Designing a minibinder for a ribonuclease P protein

The target is the protein component of ribonuclease P from Syntrophomonadaceae, part of the enzyme that trims precursor tRNAs. The site is a patch of strands, flanked by helices and loops, where hydrophobic side chains lie among lysines and arginines.

Target sequence: MFSKENRISRPKEYNNIYKYGKKRLGRYIILFYIKNNLELNRFGFVASKKIGNAVTRNRAKRIMRSIVRQKVFIKNGYDIVIVTKRNIVGAEFKDIEKDFDKVTQKEGLC

Starting binder, 78 residues: GPGASREEIRAAVRENARQSAEVYRSLIEEGEDDPELRRLRARLKRLQAELPDEDSDVFELRRAMNRVEDAIRPLIIQ

Here is the predicted structure of the unmutated complex.
Amino acid sequence: MFSKENRISRPKEYNNIYKYGKKRLGRYIILFYIKNNLELNRFGFVASKKIGNAVTRNRAKRIMRSIVRQKVFIKNGYDIVIVTKRNIVGAEFKDIEKDFDKVTQKEGLC
Amino acid sequence: GPGASREEIRAAVRENARQSAEVYRSLIEEGEDDPELRRLRARLKRLQAELPDEDSDVFELRRAMNRVEDAIRPLIIQ
Repeated sequence: MFSKENRISRPKEYNNIYKYGKKRLGRYIILFYIKNNLELNRFGFVASKKIGNAVTRNRAKRIMRSIVRQKVFIKNGYDIVIVTKRNIVGAEFKDIEKDFDKVTQKEGLC
Repeated sequence: GPGASREEIRAAVRENARQSAEVYRSLIEEGEDDPELRRLRARLKRLQAELPDEDSDVFELRRAMNRVEDAIRPLIIQ
């Protein structure tokens, strides 16, 4: 479970990350991230509107929260937005997790 | 840092623009056949094609790409 202090909540904060942050494409996800002025990482979980209805989008977000909750981040002080792409529908959890690991390790976050 | 040359800054901006084009073209490909997304894809593709041109103003290209990106995001994500 993510505490409030680890959540990106304000539209301005999301816009800052999208506009100025680093961006990395994975197979199932897109990672946007930027250095914050805190001592901890904060997370935003966003689903592409093209995934489907609210139920399907919420499931995609739950999958990503589960993956992130299990990870040890070697860098702290980042705001990290994880956008799930349409092709996550039908993908197996292990393949989504492998994609997340590849992208975050390549960026030195995990 | 203090030592960044004009050429190093331009190269960084060009690389940022290249990565951004990769990401947003992938986002557009998620879109259904939306006429506005088609126009934005075409605009992005034209701007992306100008990135390798050493005579191009890479800062103006990046700004133009930012405007296209700002239009794409609400159509695909929040």

The target's strands contribute K23, R24, L25, I30, F32, V46 and V83, with Y18, K19, S48, K49, K50, K85 and R86 around them. The binder meets this surface mainly with helices 1 and 3. All structures and outcomes here are computed, and none has been measured. Mutations are always in the binder, and each variant is built on and compared with the current lead, initially the starting design.

Binder L27, in helix 1, rests against target I30. What does L27V do?

Prediction: The modelled interaction gets much weaker. Valine still reaches target I30, but binder E22 leaves target L25. A shorter, beta-branched residue probably seats the helix less well.

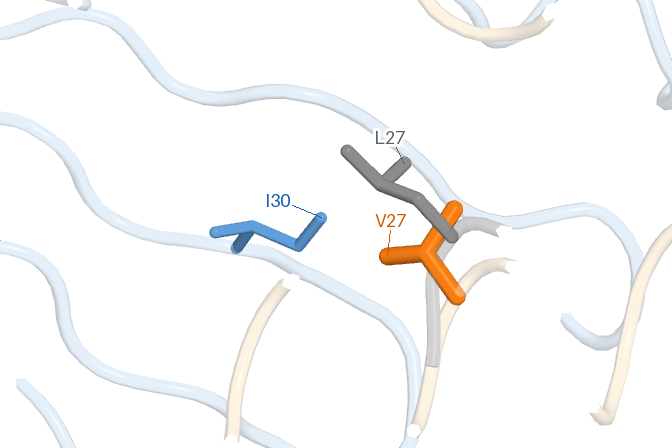
L27V beside target I30, with the old side chain gray, the new one orange and target residues blue. Only one of the repeated predictions is pictured each time, with dashes for its possible hydrogen bonds; a bond that most other predictions lack is treated as absent in the text.

Binder Q19 hydrogen-bonds to target R24. In helix 3, E69 grazes target K23, P74 bonds through its backbone to target K49, and I77 lies against target Y18, V46 and V83. How does Q19E/E69R/P74M/I77T fare?

Prediction: The set is predicted to be very harmful, and the binder has no reliable placement. Polar threonine may suit the hydrophobic patch poorly, but no mutation can be singled out.

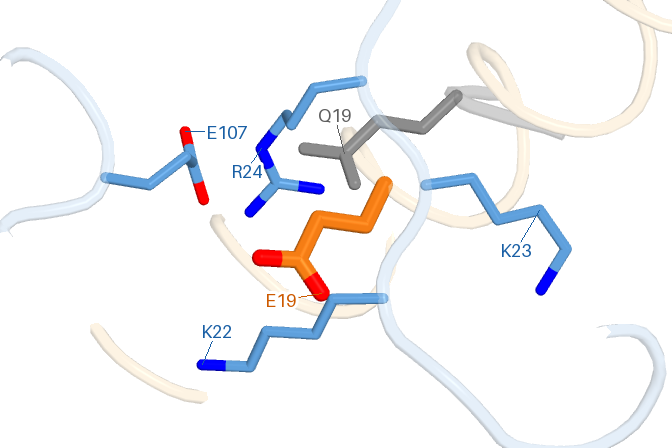
Q19E, laid onto the earlier design's pose, with target K22, K23, R24 and E107.

Binder R73, in helix 3, leans on target Y18. What follows from R73M?

Prediction: The swap looks harmless, with about the same modelled interaction. Methionine also touches target Y18, suggesting that the contact does not need arginine's charge. The starting design remains the lead.

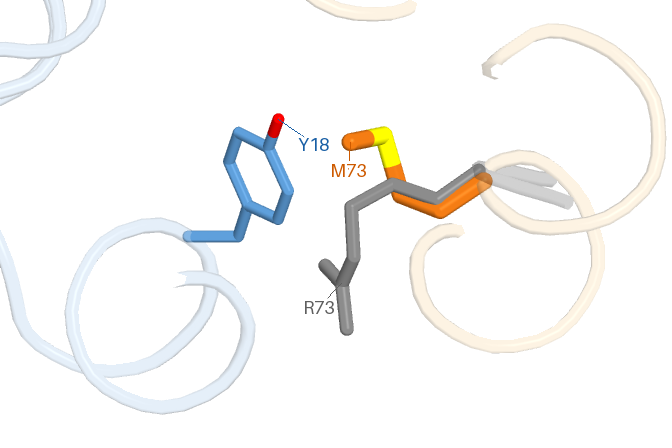
R73M beside target Y18.

What if the same arginine, against target Y18, is changed by R73L?

Prediction: The modelled interaction gets stronger, and R73L is carried forward. Leucine keeps the ring contact, while binder N16 and Q19 gain hydrogen bonds to the backbone of target G21 and K23, respectively. Since methionine also removes the charge, leucine's compact shape is the likelier advantage.

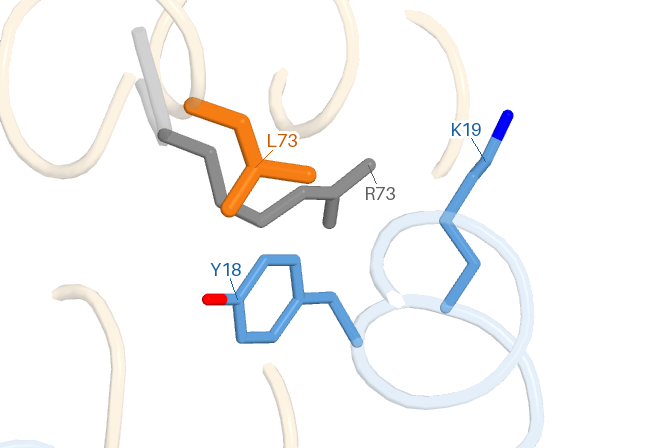
R73L with target Y18 and K19.

Binder Q19 now engages target K23, S26 touches target L25, and L73 meets target Y18. Binder I76 touches target K50 and forms a backbone-to-backbone hydrogen bond with target K49. What comes of Q19E/S26N/L73A/I76R?

Prediction: Modelled binding is far weaker, with no dependable arrangement of the complex. Alanine offers less surface and arginine brings positive charge near lysines, though either explanation is a guess.

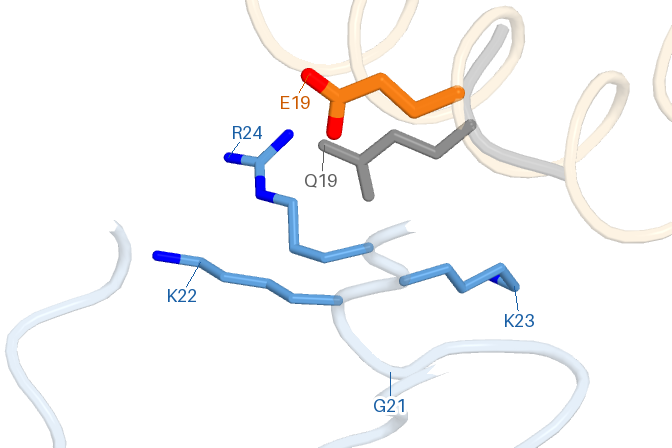
Q19E, laid onto the earlier design's pose, with target G21, K22, K23 and R24.

Binder I76, near the end of helix 3, contacts target K49 and K50. How does I76T compare?

Prediction: It is predicted to be harmful. The backbone bond to target K49 survives, but the contact with target K50 goes, as do the recently gained bonds from binder N16 and Q19. Threonine probably offers too little nonpolar surface.

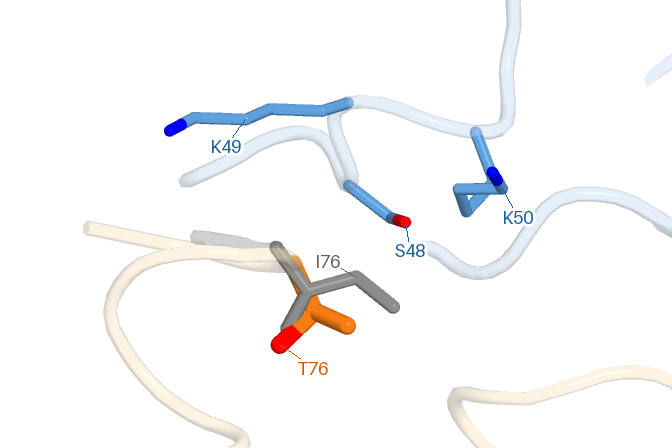
I76T with target S48, K49 and K50.

In helix 1, binder Q19 meets target K23 and E22 meets target L25. In helix 3, L73 and I77 share target Y18, and I77 also reaches target V46 and V83. What about Q19I/E22M/L73D/I77L?

Prediction: The modelled interaction weakens sharply. Binder M22 retains target L25, but I19 cannot make glutamine's hydrogen bond, D73 only skims target Y18, and L77 misses target V46. The changes at 19 and 73 are plausible causes, though neither is isolated.

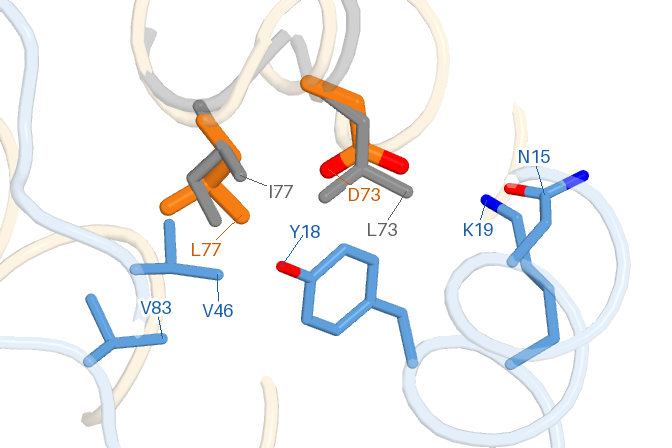
I77L and L73D with target N15, Y18, K19, V46 and V83.

Binder V23, in helix 1, nestles among target K23, L25, I30 and F32. What is the effect of V23I?

Prediction: This mutation is predicted to be very harmful. Isoleucine touches target R24 instead of F32, and the backbone-directed bonds from binder N16 and Q19 disappear. The extra carbon may push the helix out of a snug fit.

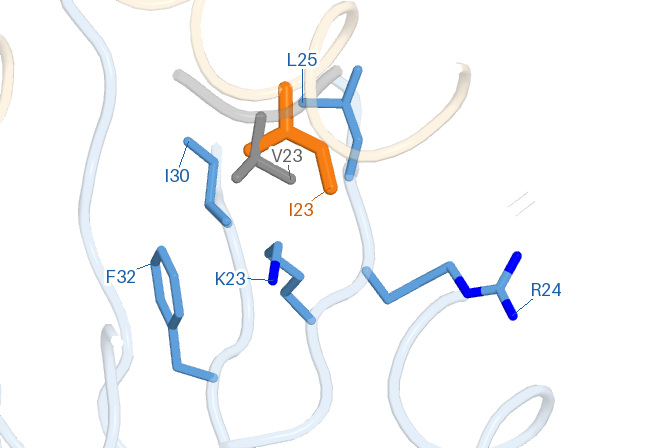
V23I with target K23, R24, L25, I30 and F32.

Binder E22 touches target L25, while Y24 contacts target K23 and F32 and bonds to the backbone of target Y18. Binder E29, in a loop, forms a salt bridge with target R86, and I76 adjoins target K49 and K50. Where does E22D/Y24E/E29M/I76V lead?

Prediction: To a much weaker modelled interaction, with an uncertain binding position. Removing an aromatic ring and a salt bridge could both matter, but their effects cannot be separated.

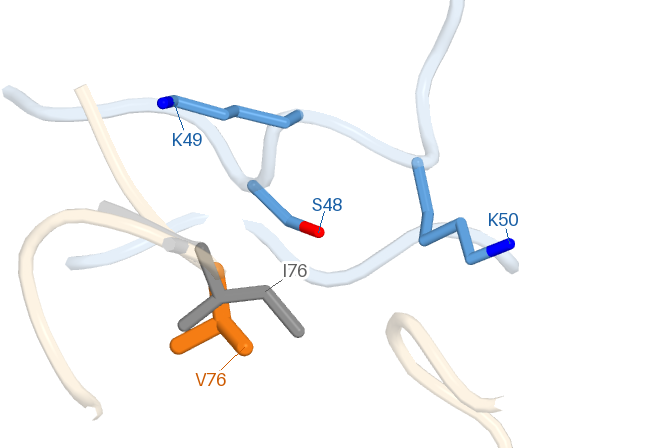
I76V with target S48, K49 and K50.

Binder L27 still lies against target I30. How does L27V behave now that the lead carries R73L?

Prediction: It is again predicted to be very harmful. Valine hardly reaches target I30, and binder V23 loses target L25 and F32. Leucine's reach seems to support the packing of its neighbours.

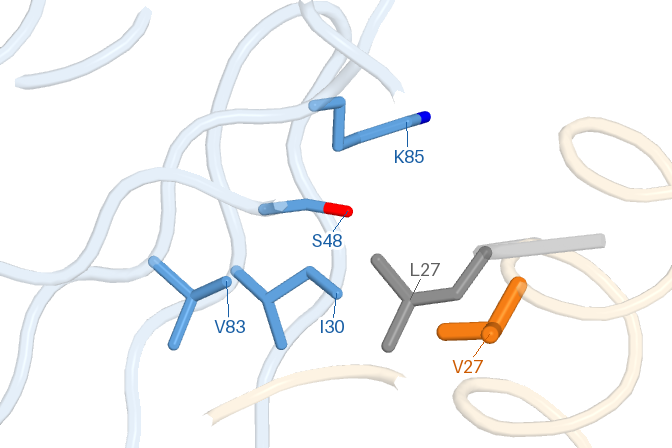
L27V with target I30, S48, V83 and K85.

Binder E29 pairs its charge with target R86. What does E29W bring?

Prediction: The modelled interaction gets weaker. Tryptophan lies against the arginine, but the salt bridge is gone. At this loop position, opposite charge appears to be worth more than a broad ring.

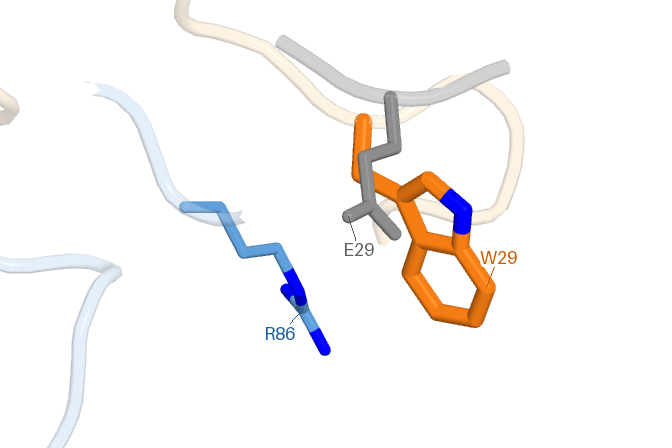
E29W beside target R86.

Binder S5, in a loop, has no lasting target contact. Binder Y24 meets target Y18, K23 and F32, R62 in helix 3 sits near the like-charged target K23, and I77 touches target Y18, V46 and V83. How does S5T/Y24F/R62Q/I77L fare?

Prediction: The combination is predicted to be helpful and becomes the current lead. Binder T5 stays clear of the interface, F24 keeps target F32, Q62 brushes target Y20, and L77 adds target S48 to isoleucine's contacts. Binder N16 shifts its backbone partner from target G21 to K19. Less repulsion and a closer hydrophobic fit may both contribute, but credit belongs to the set.

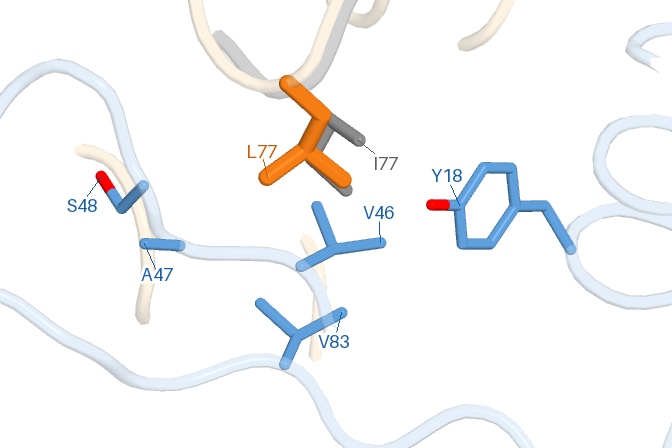
I77L with target Y18, V46, A47, S48 and V83.

Binder N16 hydrogen-bonds to target K19 and K23, and S20 to target K23. Binder V23 sits among target K23, L25, I30 and F32, while N66 in helix 3 touches target K19. What happens with N16E/S20E/V23L/N66T?

Prediction: The modelled interaction gets far weaker, and no trustworthy complex emerges. Crowding at 23 would agree with V23I, but is not isolated here. Adding acids near lysines is evidently no guarantee.

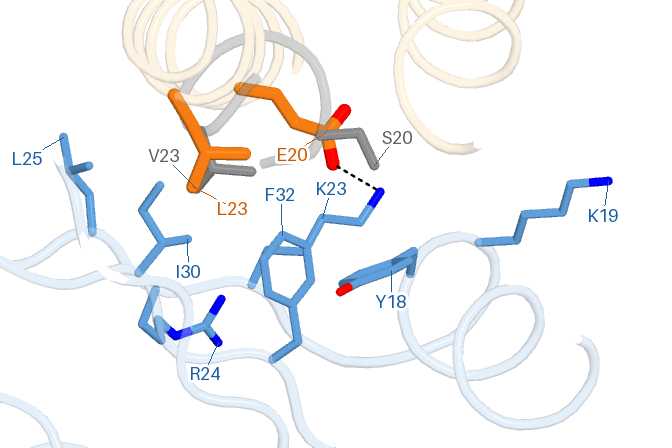
V23L and S20E with target Y18, K19, K23, R24, L25, I30 and F32.

Binder E29 and D70 form salt bridges with target R86 and K19, respectively. Binder L73 rests on target Y18, and L75 grazes target K49. What is the result of E29R/D70L/L73Y/L75F?

Prediction: Together they are predicted to be very harmful. Binder R29 finds no steady partner, L70 touches target Y18 and K19, Y73 extends to target F32, and F75 remains peripheral. The new packing probably cannot repay the lost salt bridges, and binder F24 also loses target F32.

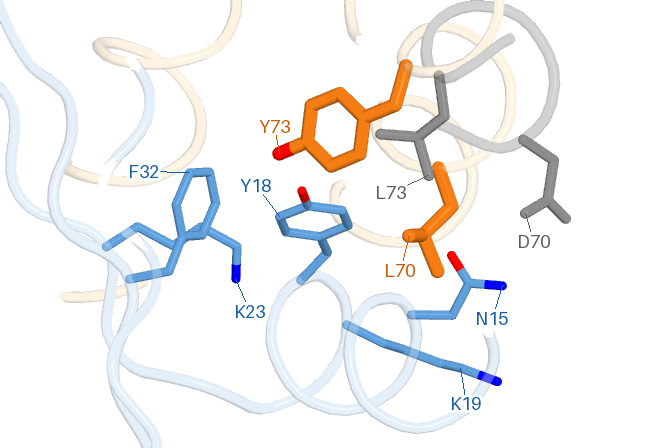
L73Y and D70L with target N15, Y18, K19, K23 and F32.

Binder E22 contacts target L25, L73 target Y18, and I76 target S48 and K49. Binder L77 covers target Y18, V46, S48 and V83. What about E22Q/L73D/I76L/L77I?

Prediction: Expected binding falls steeply, and the binder's position is unresolved. As in the earlier L73D variant, a charge beside the target's tyrosine is a suspect, but the other mutations obscure its role.

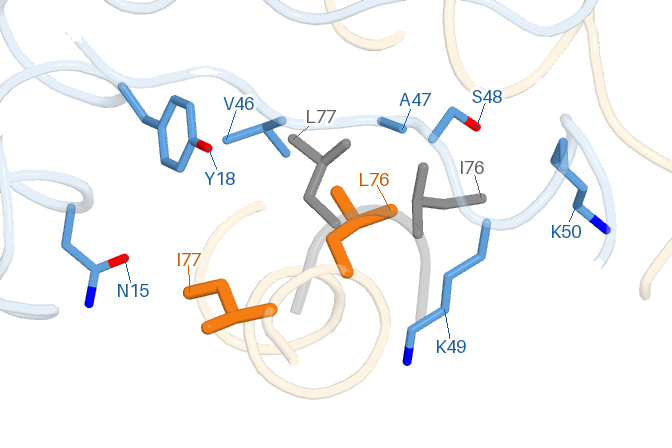
L77I and I76L, laid onto the earlier design's pose, with target N15, Y18 and V46 through K50.

In this lead, binder I76 lies against target S48 and keeps its backbone bond to target K49. What does I76T do here?

Prediction: The modelled interaction gets much weaker. The backbone bond persists, but the contact with target S48 goes, along with hydrogen bonds from binder N16 and Q19. Isoleucine's bulk may help position the whole binder.

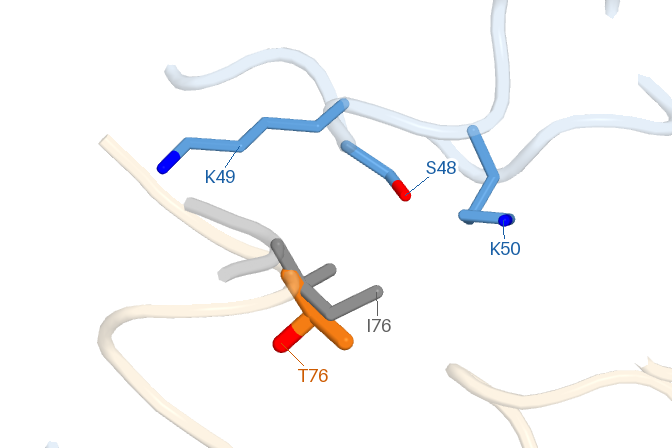
I76T with target S48, K49 and K50.

Binder N66 rests against target K19. How does N66K turn out?

Prediction: It is predicted to be very harmful. The new lysine makes only glancing contact with target K19 and Y20, and binder N16 and Q19 lose hydrogen bonds. Repulsion from target K19 is a likely cause.

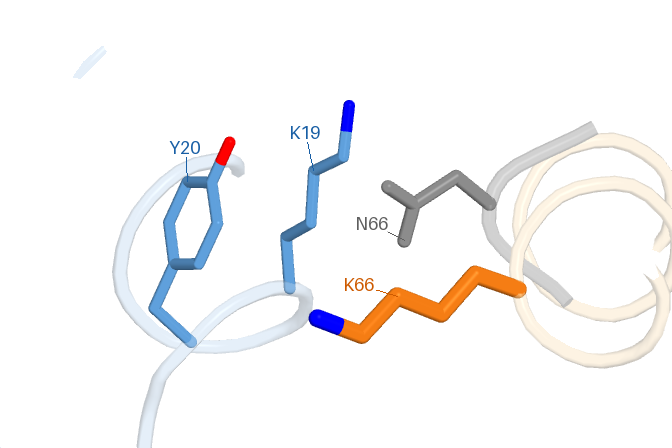
N66K with target K19 and Y20.

Binder I76 touches target S48 and bonds to the backbone of target K49. What follows from I76E?

Prediction: The modelled interaction gets weaker. Glutamate holds no steady target contact, and even the backbone bond is lost. Despite the nearby lysines, this position seems to need nonpolar packing more than negative charge.

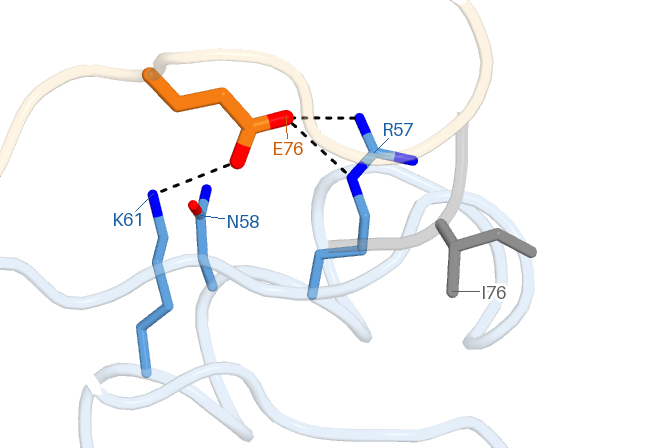
I76E, with the old binder laid onto the new pose, and target R57, N58 and K61.

Binder D70, in helix 3, forms a salt bridge with target K19. What does D70Q do?

Prediction: Modelled binding becomes far weaker. Glutamine still touches the lysine but cannot pair charges with it, and binder N16 and Q19 lose hydrogen bonds. The salt bridge probably steadies that neighbouring network.

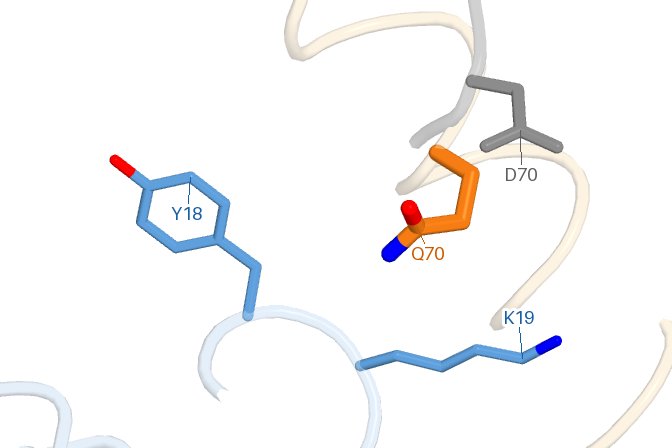
D70Q with target Y18 and K19.

The best design overall carries S5T/Y24F/R62Q/R73L/I77L. Its predicted interaction is much stronger than the starting design's, and its interface is modelled with confidence.

Final binder: GPGATREEIRAAVRENARQSAEVFRSLIEEGEDDPELRRLRARLKRLQAELPDEDSDVFELQRAMNRVEDAILPLILQ

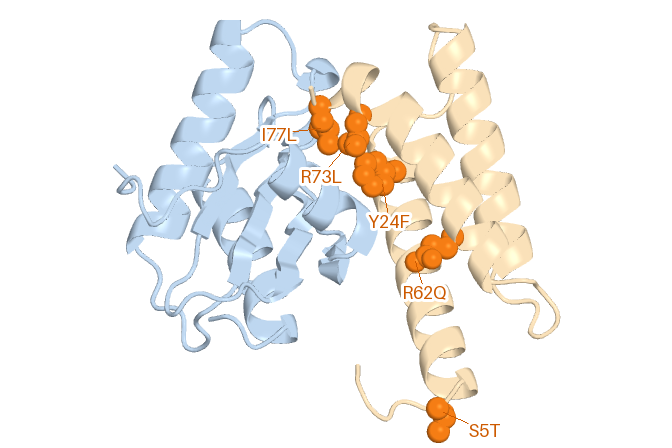
The final complex, with the target pale blue, the binder pale orange and side chains that differ from the start as orange spheres.

The predictions favor closely fitted hydrophobic side chains in two places. In helix 1, binder V23 and L27 cover the patch around target L25 and I30, where enlarging the valine or shortening the leucine is costly. In helix 3, they favor leucine at 73 against target Y18, and isoleucine over threonine or glutamate at 76, beside target S48 and K49. Binder F24 against target F32, L77 against target Y18, V46 and V83, and a neutral residue at 62 are supported only as a group.

Around these patches, the predictions favor acids with specific partners, binder D70 for target K19 and E29 for target R86. Polar N16, Q19 and S20 on the binder supply hydrogen bonds around target K23, some of which vanish in many of the weaker models. The changes to avoid are removing those salt bridges, placing positive charge beside target K19, and trading fitted hydrophobic contacts for acids simply because the target is basic.